The starting design is a nanobody that finds no dependable modelled position on its target, a bacterial PIN domain-containing protein.

Starting nanobody: DVQLVESGGGLVQAGGSLRLSCAASGFTFSKSYMYWGRQAPGKGREWVSGINRKSTYTAYAKSVKGRFTISRDNAKNTLYLQMNNLKPEDTALYYCARRVIGESQYGYWGQGTQVTVSS

Target: MIYLDTHIVVWLYSGDIGRLSNLSIALINEHDLFVSPIVILELQYLYEIKRITKKASDVIADLSNRIGLEVCNKDFINIITKATNLKWTRDPFDRIIVSNAALGGDVLVTKDQAMLNNYNNSKW

Modelled complex:
Amino acid sequence: MIYLDTHIVVWLYSGDIGRLSNLSIALINEHDLFVSPIVILELQYLYEIKRITKKASDVIADLSNRIGLEVCNKDFINIITKATNLKWTRDPFDRIIVSNAALGGDVLVTKDQAMLNNYNNSKW
Amino acid sequence: DVQLVESGGGLVQAGGSLRLSCAASGFTFSKSYMYWGRQAPGKGREWVSGINRKSTYTAYAKSVKGRFTISRDNAKNTLYLQMNNLKPEDTALYYCARRVIGESQYGYWGQGTQVTVSS
Repeated sequence: MIYLDTHIVVWLYSGDIGRLSNLSIALINEHDLFVSPIVILELQYLYEIKRITKKASDVIADLSNRIGLEVCNKDFINIITKATNLKWTRDPFDRIIVSNAALGGDVLVTKDQAMLNNYNNSKW
Repeated sequence: DVQLVESGGGLVQAGGSLRLSCAASGFTFSKSYMYWGRQAPGKGREWVSGINRKSTYTAYAKSVKGRFTISRDNAKNTLYLQMNNLKPEDTALYYCARRVIGESQYGYWGQGTQVTVSS
């Protein structure tokens, strides 16, 4: 399984495939796709500040049907506990997204340079 | 070369059942998200049902939920669609496909198998 950060989800939804690296496309095509539940909240935030045009529920439903995107059901307390120890960023979305993937040592697809530099299983 | 070969279609009366099969080769079937689509005459392609690699996640179009069941056998590289309580509006060319991001509308499609439901 692999995890996607929020930007990857947005680009997959919009069909903006040219923004994805060749490696990220290969990983997405060869693995089951997951997001942290916090990605849903971040998508809704982006909708509310008019950075995207569709609600989080519409985005997730569409991608769940068309490409099999799944929302992670890992124990939230364990994710948050791990996130409290993640000190290389102060962004709560990023801390939770990385900690959610890191709980099982899973691959995280992200373009975010801080994640790439600090999480060994982040890929771009 | 990727090949997807559908079978199991036919003529059936309303309320009947059919089981479609899709034999896959030329790619790692066990690592692929697979789905069924259909196309009625004069209409665009409609997504019907999808299944993840390990069969732990399945999804269905609203029009078929509760009547159709998707499954896969990774040892046989085969995708299935069990269709129960068929209706005339289910009449279409049915084909399987694999998810391929970066291709138009999910990549590779088989030739399809015709399902015709008579009233």

All structures and binding changes here come from computational prediction of each variant's interface, and none is measured. Residues are numbered sequentially along each chain, not by an antibody scheme. Each round makes edits to the template, meaning the best nanobody so far.

Round 1. What is the impact of Arg53Tyr, Arg99Asp and Val100Leu on binding strength?

Prediction: Binding strength decreases. The edits remove positive charges from the binder's CDR2 and CDR3 loops, and give CDR3 an acid and a larger hydrophobic side chain. Neither design docks reliably, so contacts cannot explain the decline.

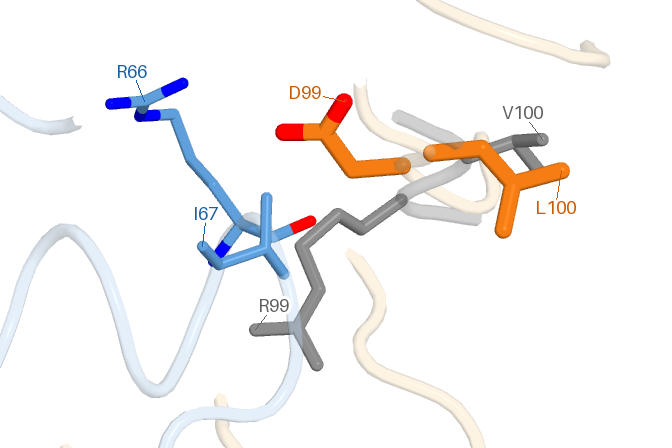
Arg99Asp and Val100Leu are overlaid near target Arg66 and Ile67, with old side chains gray, new ones orange and target residues blue. The close-ups each come from a single predicted structure, whose polar contacts are dashed; the text goes by what most predictions agree on, which may be fewer bonds.

Round 2. What is the call on Lys31Tyr, Arg99Lys and Tyr106Arg: keep, cut or indifferent?

Prediction: Cut; modelled binding worsens. CDR1 trades a positive charge for an aromatic ring, binder position 106 does the reverse, and position 99 stays long and positive. The placement is still too uncertain to suggest a cause, and the starting design remains the template.

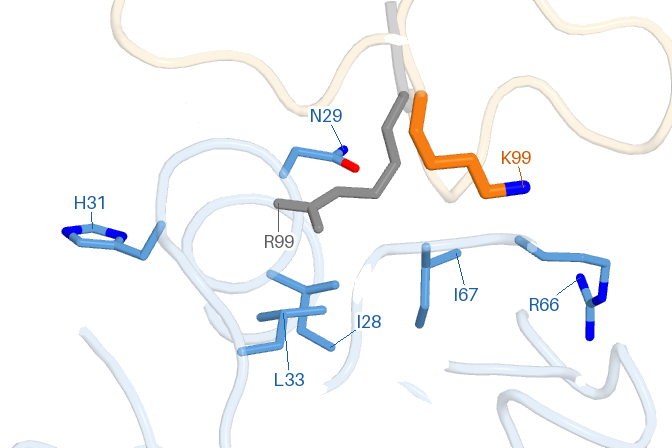
Arg99Lys is shown with target Ile28, Asn29, His31, Leu33, Arg66 and Ile67.

Round 3. Which tag fits the variant with Tyr57His and Arg99Ser: better, worse or tie?

Prediction: Better, by a wide margin. The nanobody now takes up a well-defined position. In CDR2, His57 rests against target Glu70, and in CDR3, Ser99 hydrogen-bonds to the backbone of target Arg66. A short hydroxyl side chain plausibly fits against this helix where a long arginine does not, though the two edits share the credit. Both enter the template.

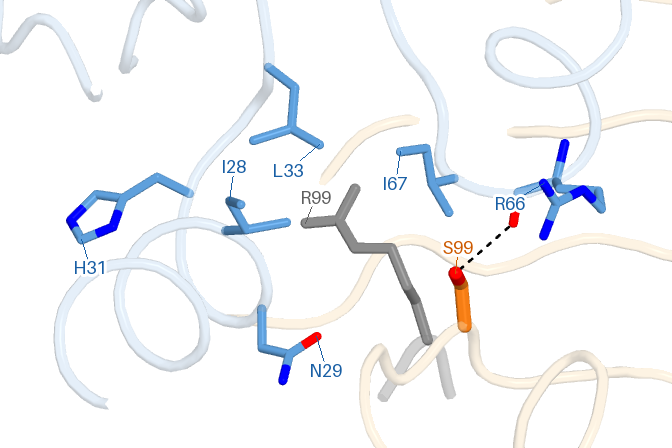
Arg99Ser is shown with target Ile28, Asn29, His31, Leu33, Arg66 and Ile67.

Round 4. Does the variant with Ser99Val, Ile101His and Tyr106Asp gain or lose affinity relative to the template?

Prediction: It is expected to lose affinity. Binder Val99 touches target Ile67 but has no hydroxyl to bond with the Arg66 backbone. Binder Ile101 lies against target Leu12, Ile17 and Ile67, and of these hydrophobic partners the more polar histidine retains only Leu12. Asp106 gives up the tyrosine's contact with target Arg66. Any of these losses could contribute.

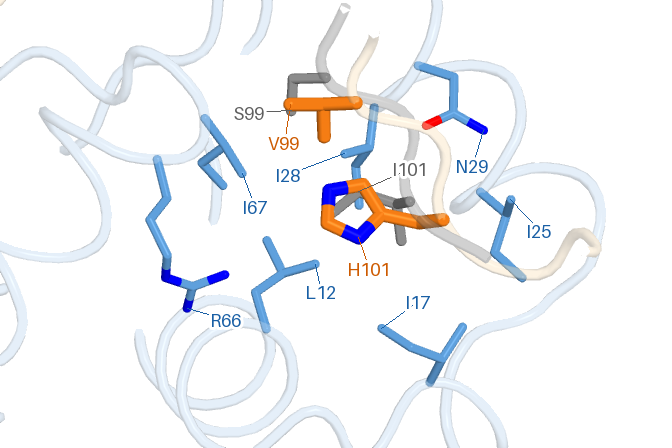
Ile101His and Ser99Val appear among target Leu12, Ile17, Asn29, Arg66 and Ile67.

Round 5. How do Arg53Glu, Ser99Arg and Tyr106Ser affect binding strength?

Prediction: Computed binding strength decreases sharply. Binder Arg53 forms a salt bridge with target Asp32 and hydrogen-bonds to the target backbone at Asn29 and His31. Glutamate, negative like Asp32, manages only a bond to His31. Binder Arg99 reaches the backbone of target Ile28, His31 and Ile67, while Ser106 has no lasting partner. The nanobody shifts, and its Tyr33 loses hydrogen bonds to target Ser64 and Asn65.

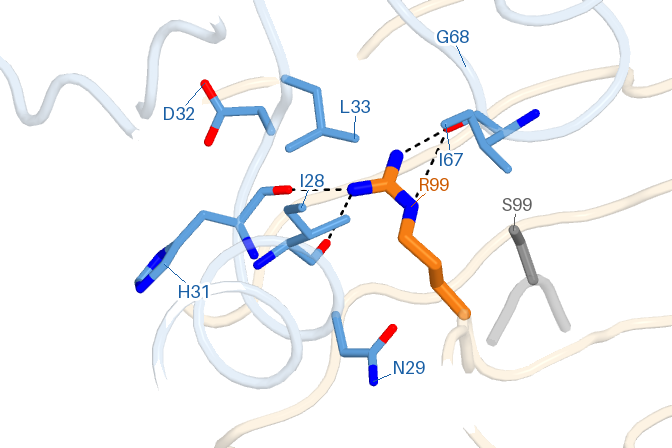
Ser99Arg is shown with target Ile28, Asn29, His31, Leu33 and Ile67.

Round 6. Are His57Phe, Ser99Arg and Tyr106Gln edits to keep, cut or treat with indifference?

Prediction: Cut; modelled binding is much weaker. Binder Phe57 spreads across target Ser64, Gly68 and Glu70, and Arg99 again bonds to the target backbone. However, binder Gln106 lets go of target Arg66, and the binder's Tyr33 and Arg53 lose bonds to target Ser64 and Asn29, respectively. The new contacts may come at the expense of more useful ones.

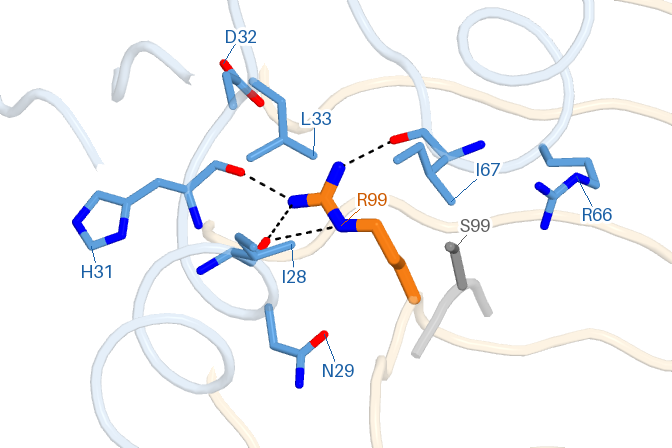
Ser99Arg appears beside target Ile28, His31, Leu33, Arg66 and Ile67.

Round 7. Is the variant with Thr56Ser, His57Tyr and Ser99Arg better, worse or tied?

Prediction: Far worse. This is the starting design again except at position 56, where neither side chain holds on to the target. Binder Arg99 lodges against target Leu33 and Ile67, while binder Tyr33 slips off target Arg66 and binder Arg53 loses contacts with target Asn29 and Glu30. The arginine's bulk may be unsettling the neighboring loops.

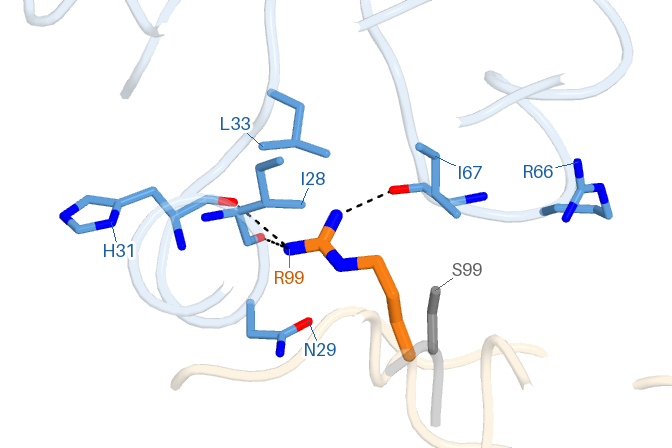
Ser99Arg is drawn with target Ile28, Asn29, His31, Leu33 and Ile67.

Round 8. Is affinity gained or lost with Arg53Lys and Ile101Asp?

Prediction: A large loss of affinity is expected, and the variant can no longer be placed reliably. Lysine keeps the charge but lacks arginine's branched tip, which can bond to several partners around target Asp32. Aspartate puts a charge where isoleucine meets the hydrophobic target residues Leu12, Ile17 and Ile67. Both explanations are inferred from the template alone.

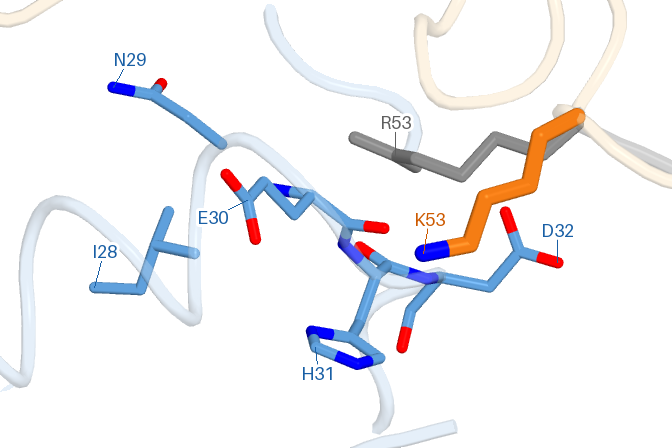
Arg53Lys is overlaid beside target Ile28, Asn29, Glu30, His31 and Asp32.

Round 9. What do His57Arg, Val100Asp and Gln105Arg do to binding strength?

Prediction: Computed binding strength increases. Binder Arg57 keeps the contact with target Glu70 and adds a salt bridge, as suits a long positive side chain facing an acid. Binder Asp100 hydrogen-bonds to target Asn29, which valine only grazes. Binder Arg105 bonds to target Arg66 through its own backbone, so its charge has no evident role.

Elsewhere, binder Ile101 gains contact with target Ile25 and Ile28, although the binder's Asn52 and Arg53 lose hydrogen bonds to target Glu70 and Asp32, respectively. All three edits join the template, their separate contributions unknown.

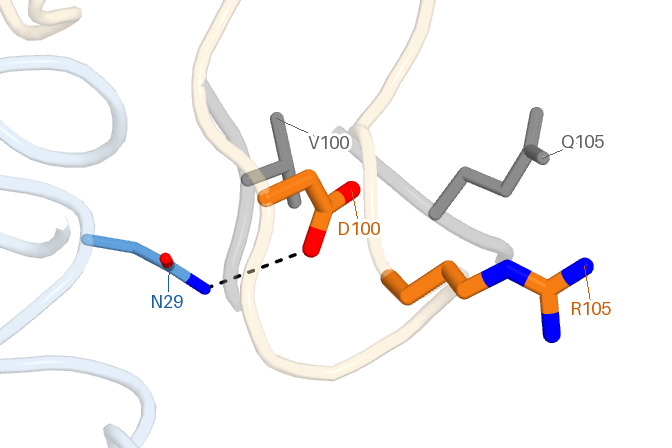
Gln105Arg and Val100Asp are shown with target Asn29.

Round 10. Keep, cut or indifferent: which applies to Ser32Asp, Arg53Asn and Ile101Met?

Prediction: Cut; modelled binding worsens greatly, and the docking becomes uncertain. Binder Ser32 has no stable contact to lose, but aspartate adds negative charge to a binder facing several acids. Asparagine removes the long positive side chain beside target His31 and Asp32. Flexible methionine may fit target Leu12, Ile25 and Ile28 less snugly than branched isoleucine. The cause cannot be narrowed further.

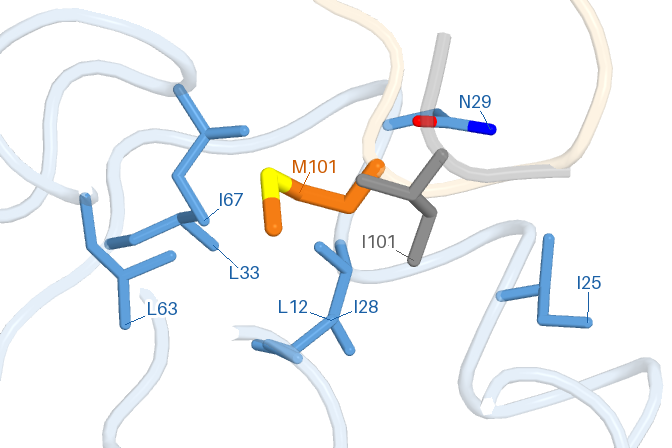
Ile101Met is overlaid among target Leu12, Ile25, Ile28, Asn29 and Ile67.

Round 11. How should the Gly102Ser variant be tagged: better, worse or tie?

Prediction: Better. The serine only brushes target Ile25 and Asn29, much as glycine does, so its own contacts explain little. Further along CDR3, however, Tyr106 now settles against target Leu12 and Ile17 and hydrogen-bonds to the Leu12 backbone, while binder Ser99 loses its touch on target Ile67. Being less flexible than glycine, serine may favor a loop shape that seats the tyrosine. Gly102Ser joins the template.

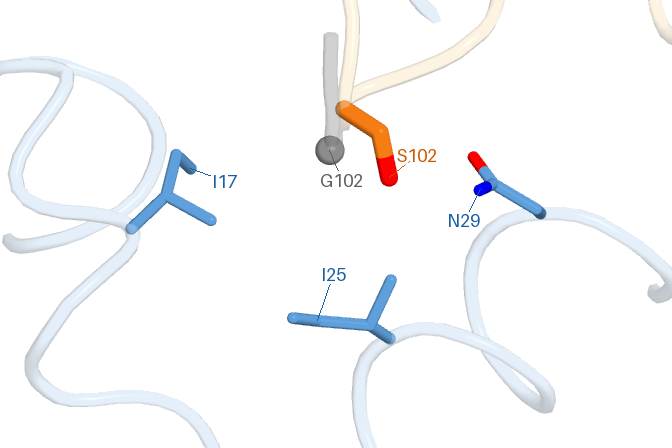
Gly102Ser is shown with target Ile17, Ile25 and Asn29.

Round 12. Does the template gain or lose affinity with Lys31Gln, Ser99Gly and Arg105Tyr?

Prediction: It is expected to lose affinity. Binder Lys31 lies against the oppositely charged target Glu30, which neutral glutamine hardly reaches. The binder's Gly99 and Tyr105 both forfeit hydrogen bonds to target Arg66, and its Tyr106 comes away from target Leu12. A new bond from binder Ser102 to target Asn29 apparently does not compensate. Small size alone may not suffice at position 99.

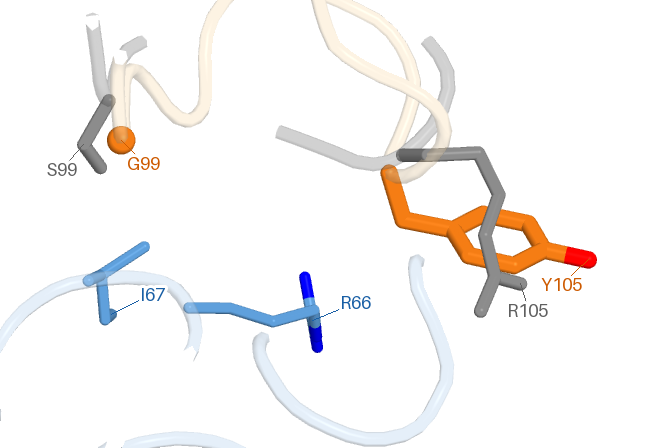
Arg105Tyr and Ser99Gly appear beside target Arg66 and Ile67.

Round 13. How does binding strength respond to Tyr33Thr, Asn52Arg and Arg57Lys?

Prediction: Computed binding strength falls steeply. Binder Tyr33 bonds to the backbone of target Ser64 and Asn65 and lies across target Arg66, Ile67 and Gly68. The much shorter threonine does none of this. The binder's Arg52 and Lys57 both form salt bridges with target Glu70, which suggests that extra charge pairing cannot replace the ring. Its Arg53 and Ile101 also shed contacts.

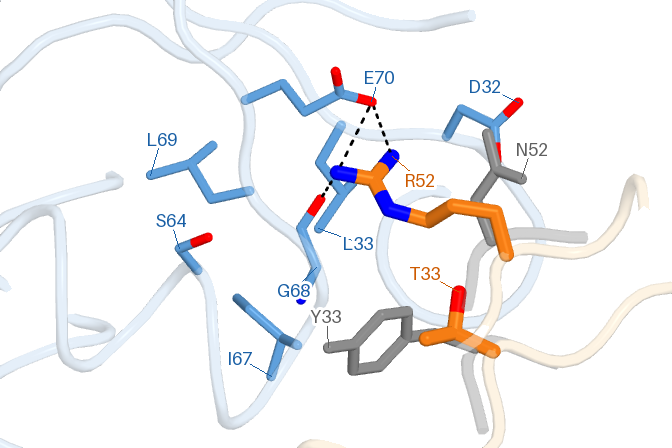
Tyr33Thr and Asn52Arg are shown with target Asp32, Ser64, Ile67, Gly68 and Glu70.

Round 14. What is the verdict on Arg57Tyr with Ser99Arg: keep, cut or indifferent?

Prediction: Cut; modelled binding is far weaker. Binder Tyr57 touches target Gly68 and Glu70 but cannot make the salt bridge. Binder Arg99 exchanges serine's bond to target Arg66 for bonds to the backbone of target Ile28, Asn29, His31 and Ile67. The binder's Tyr33 and Arg53 again lose hydrogen bonds, consistent with crowding by the arginine.

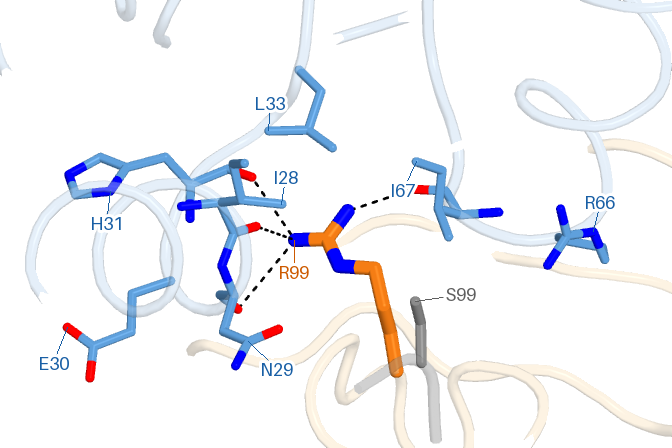
Ser99Arg appears among target Ile28, Asn29, His31, Leu33, Arg66 and Ile67.

Round 15. Better, worse or tie: which describes Arg57Tyr, Ser99Arg and Tyr106Phe together?

Prediction: Far worse than the template. The salt bridge to target Glu70 again disappears, and the binder's Tyr33 and Arg53 suffer the same losses. Binder Phe106 stays against target Ile17, Arg66 and Ile67 but, lacking a hydroxyl, loses its hold on target Leu12. The other two edits already do badly together, so the hydroxyl's own worth is unresolved.

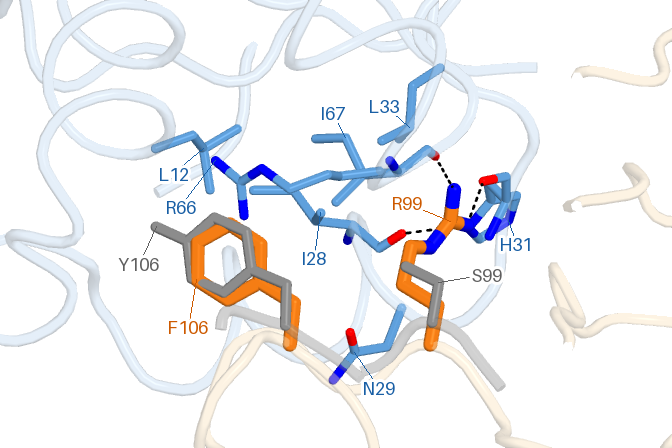
Tyr106Phe and Ser99Arg are shown with target Leu12, Ile28, His31, Arg66 and Ile67.

The best design is the template from round 11, which differs from the start by Tyr57Arg, Arg99Ser, Val100Asp, Gly102Ser and Gln105Arg. Its interface is modelled with confidence, and it is predicted to bind far better than the starting nanobody.

Final nanobody: DVQLVESGGGLVQAGGSLRLSCAASGFTFSKSYMYWGRQAPGKGREWVSGINRKSTRTAYAKSVKGRFTISRDNAKNTLYLQMNNLKPEDTALYYCARSDISESRYGYWGQGTQVTVSS

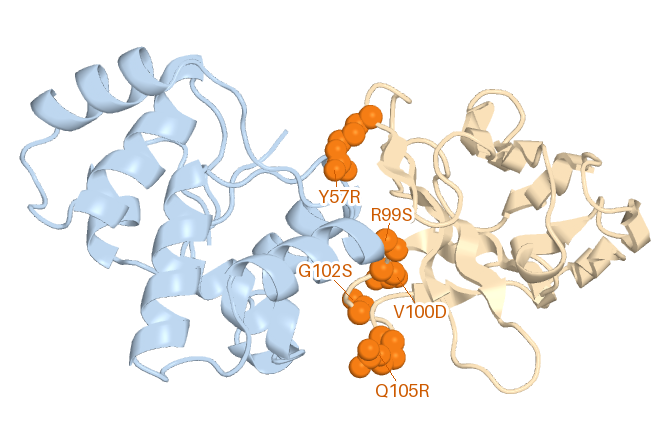
The final complex shows the target in pale blue and the binder in pale orange, with side chains that differ from the start as orange spheres.

The predictions favor a binder that grips the target backbone from Ser64 to Arg66, using tyrosine at binder position 33, a small hydroxyl side chain at 99 and its own backbone at 105. They favor covering the hydrophobic patch of target Leu12, Ile17, Ile25, Ile28 and Ile67 with isoleucine at 101 and tyrosine at 106, apparently helped by serine at 102. Around this core, the binder's positive Lys31, Arg53 and Arg57 meet target Glu30, Asp32 and Glu70, respectively, and its Asp100 accepts a hydrogen bond from target Asn29.

The predictions disfavor arginine at binder position 99, however many bonds it makes, along with polar or charged side chains at 101, removal of the ring at 33 or 106, and replacement of Arg53. Only Gly102Ser is tested alone, so the other preferences are inferred from combined edits and their modelled contacts.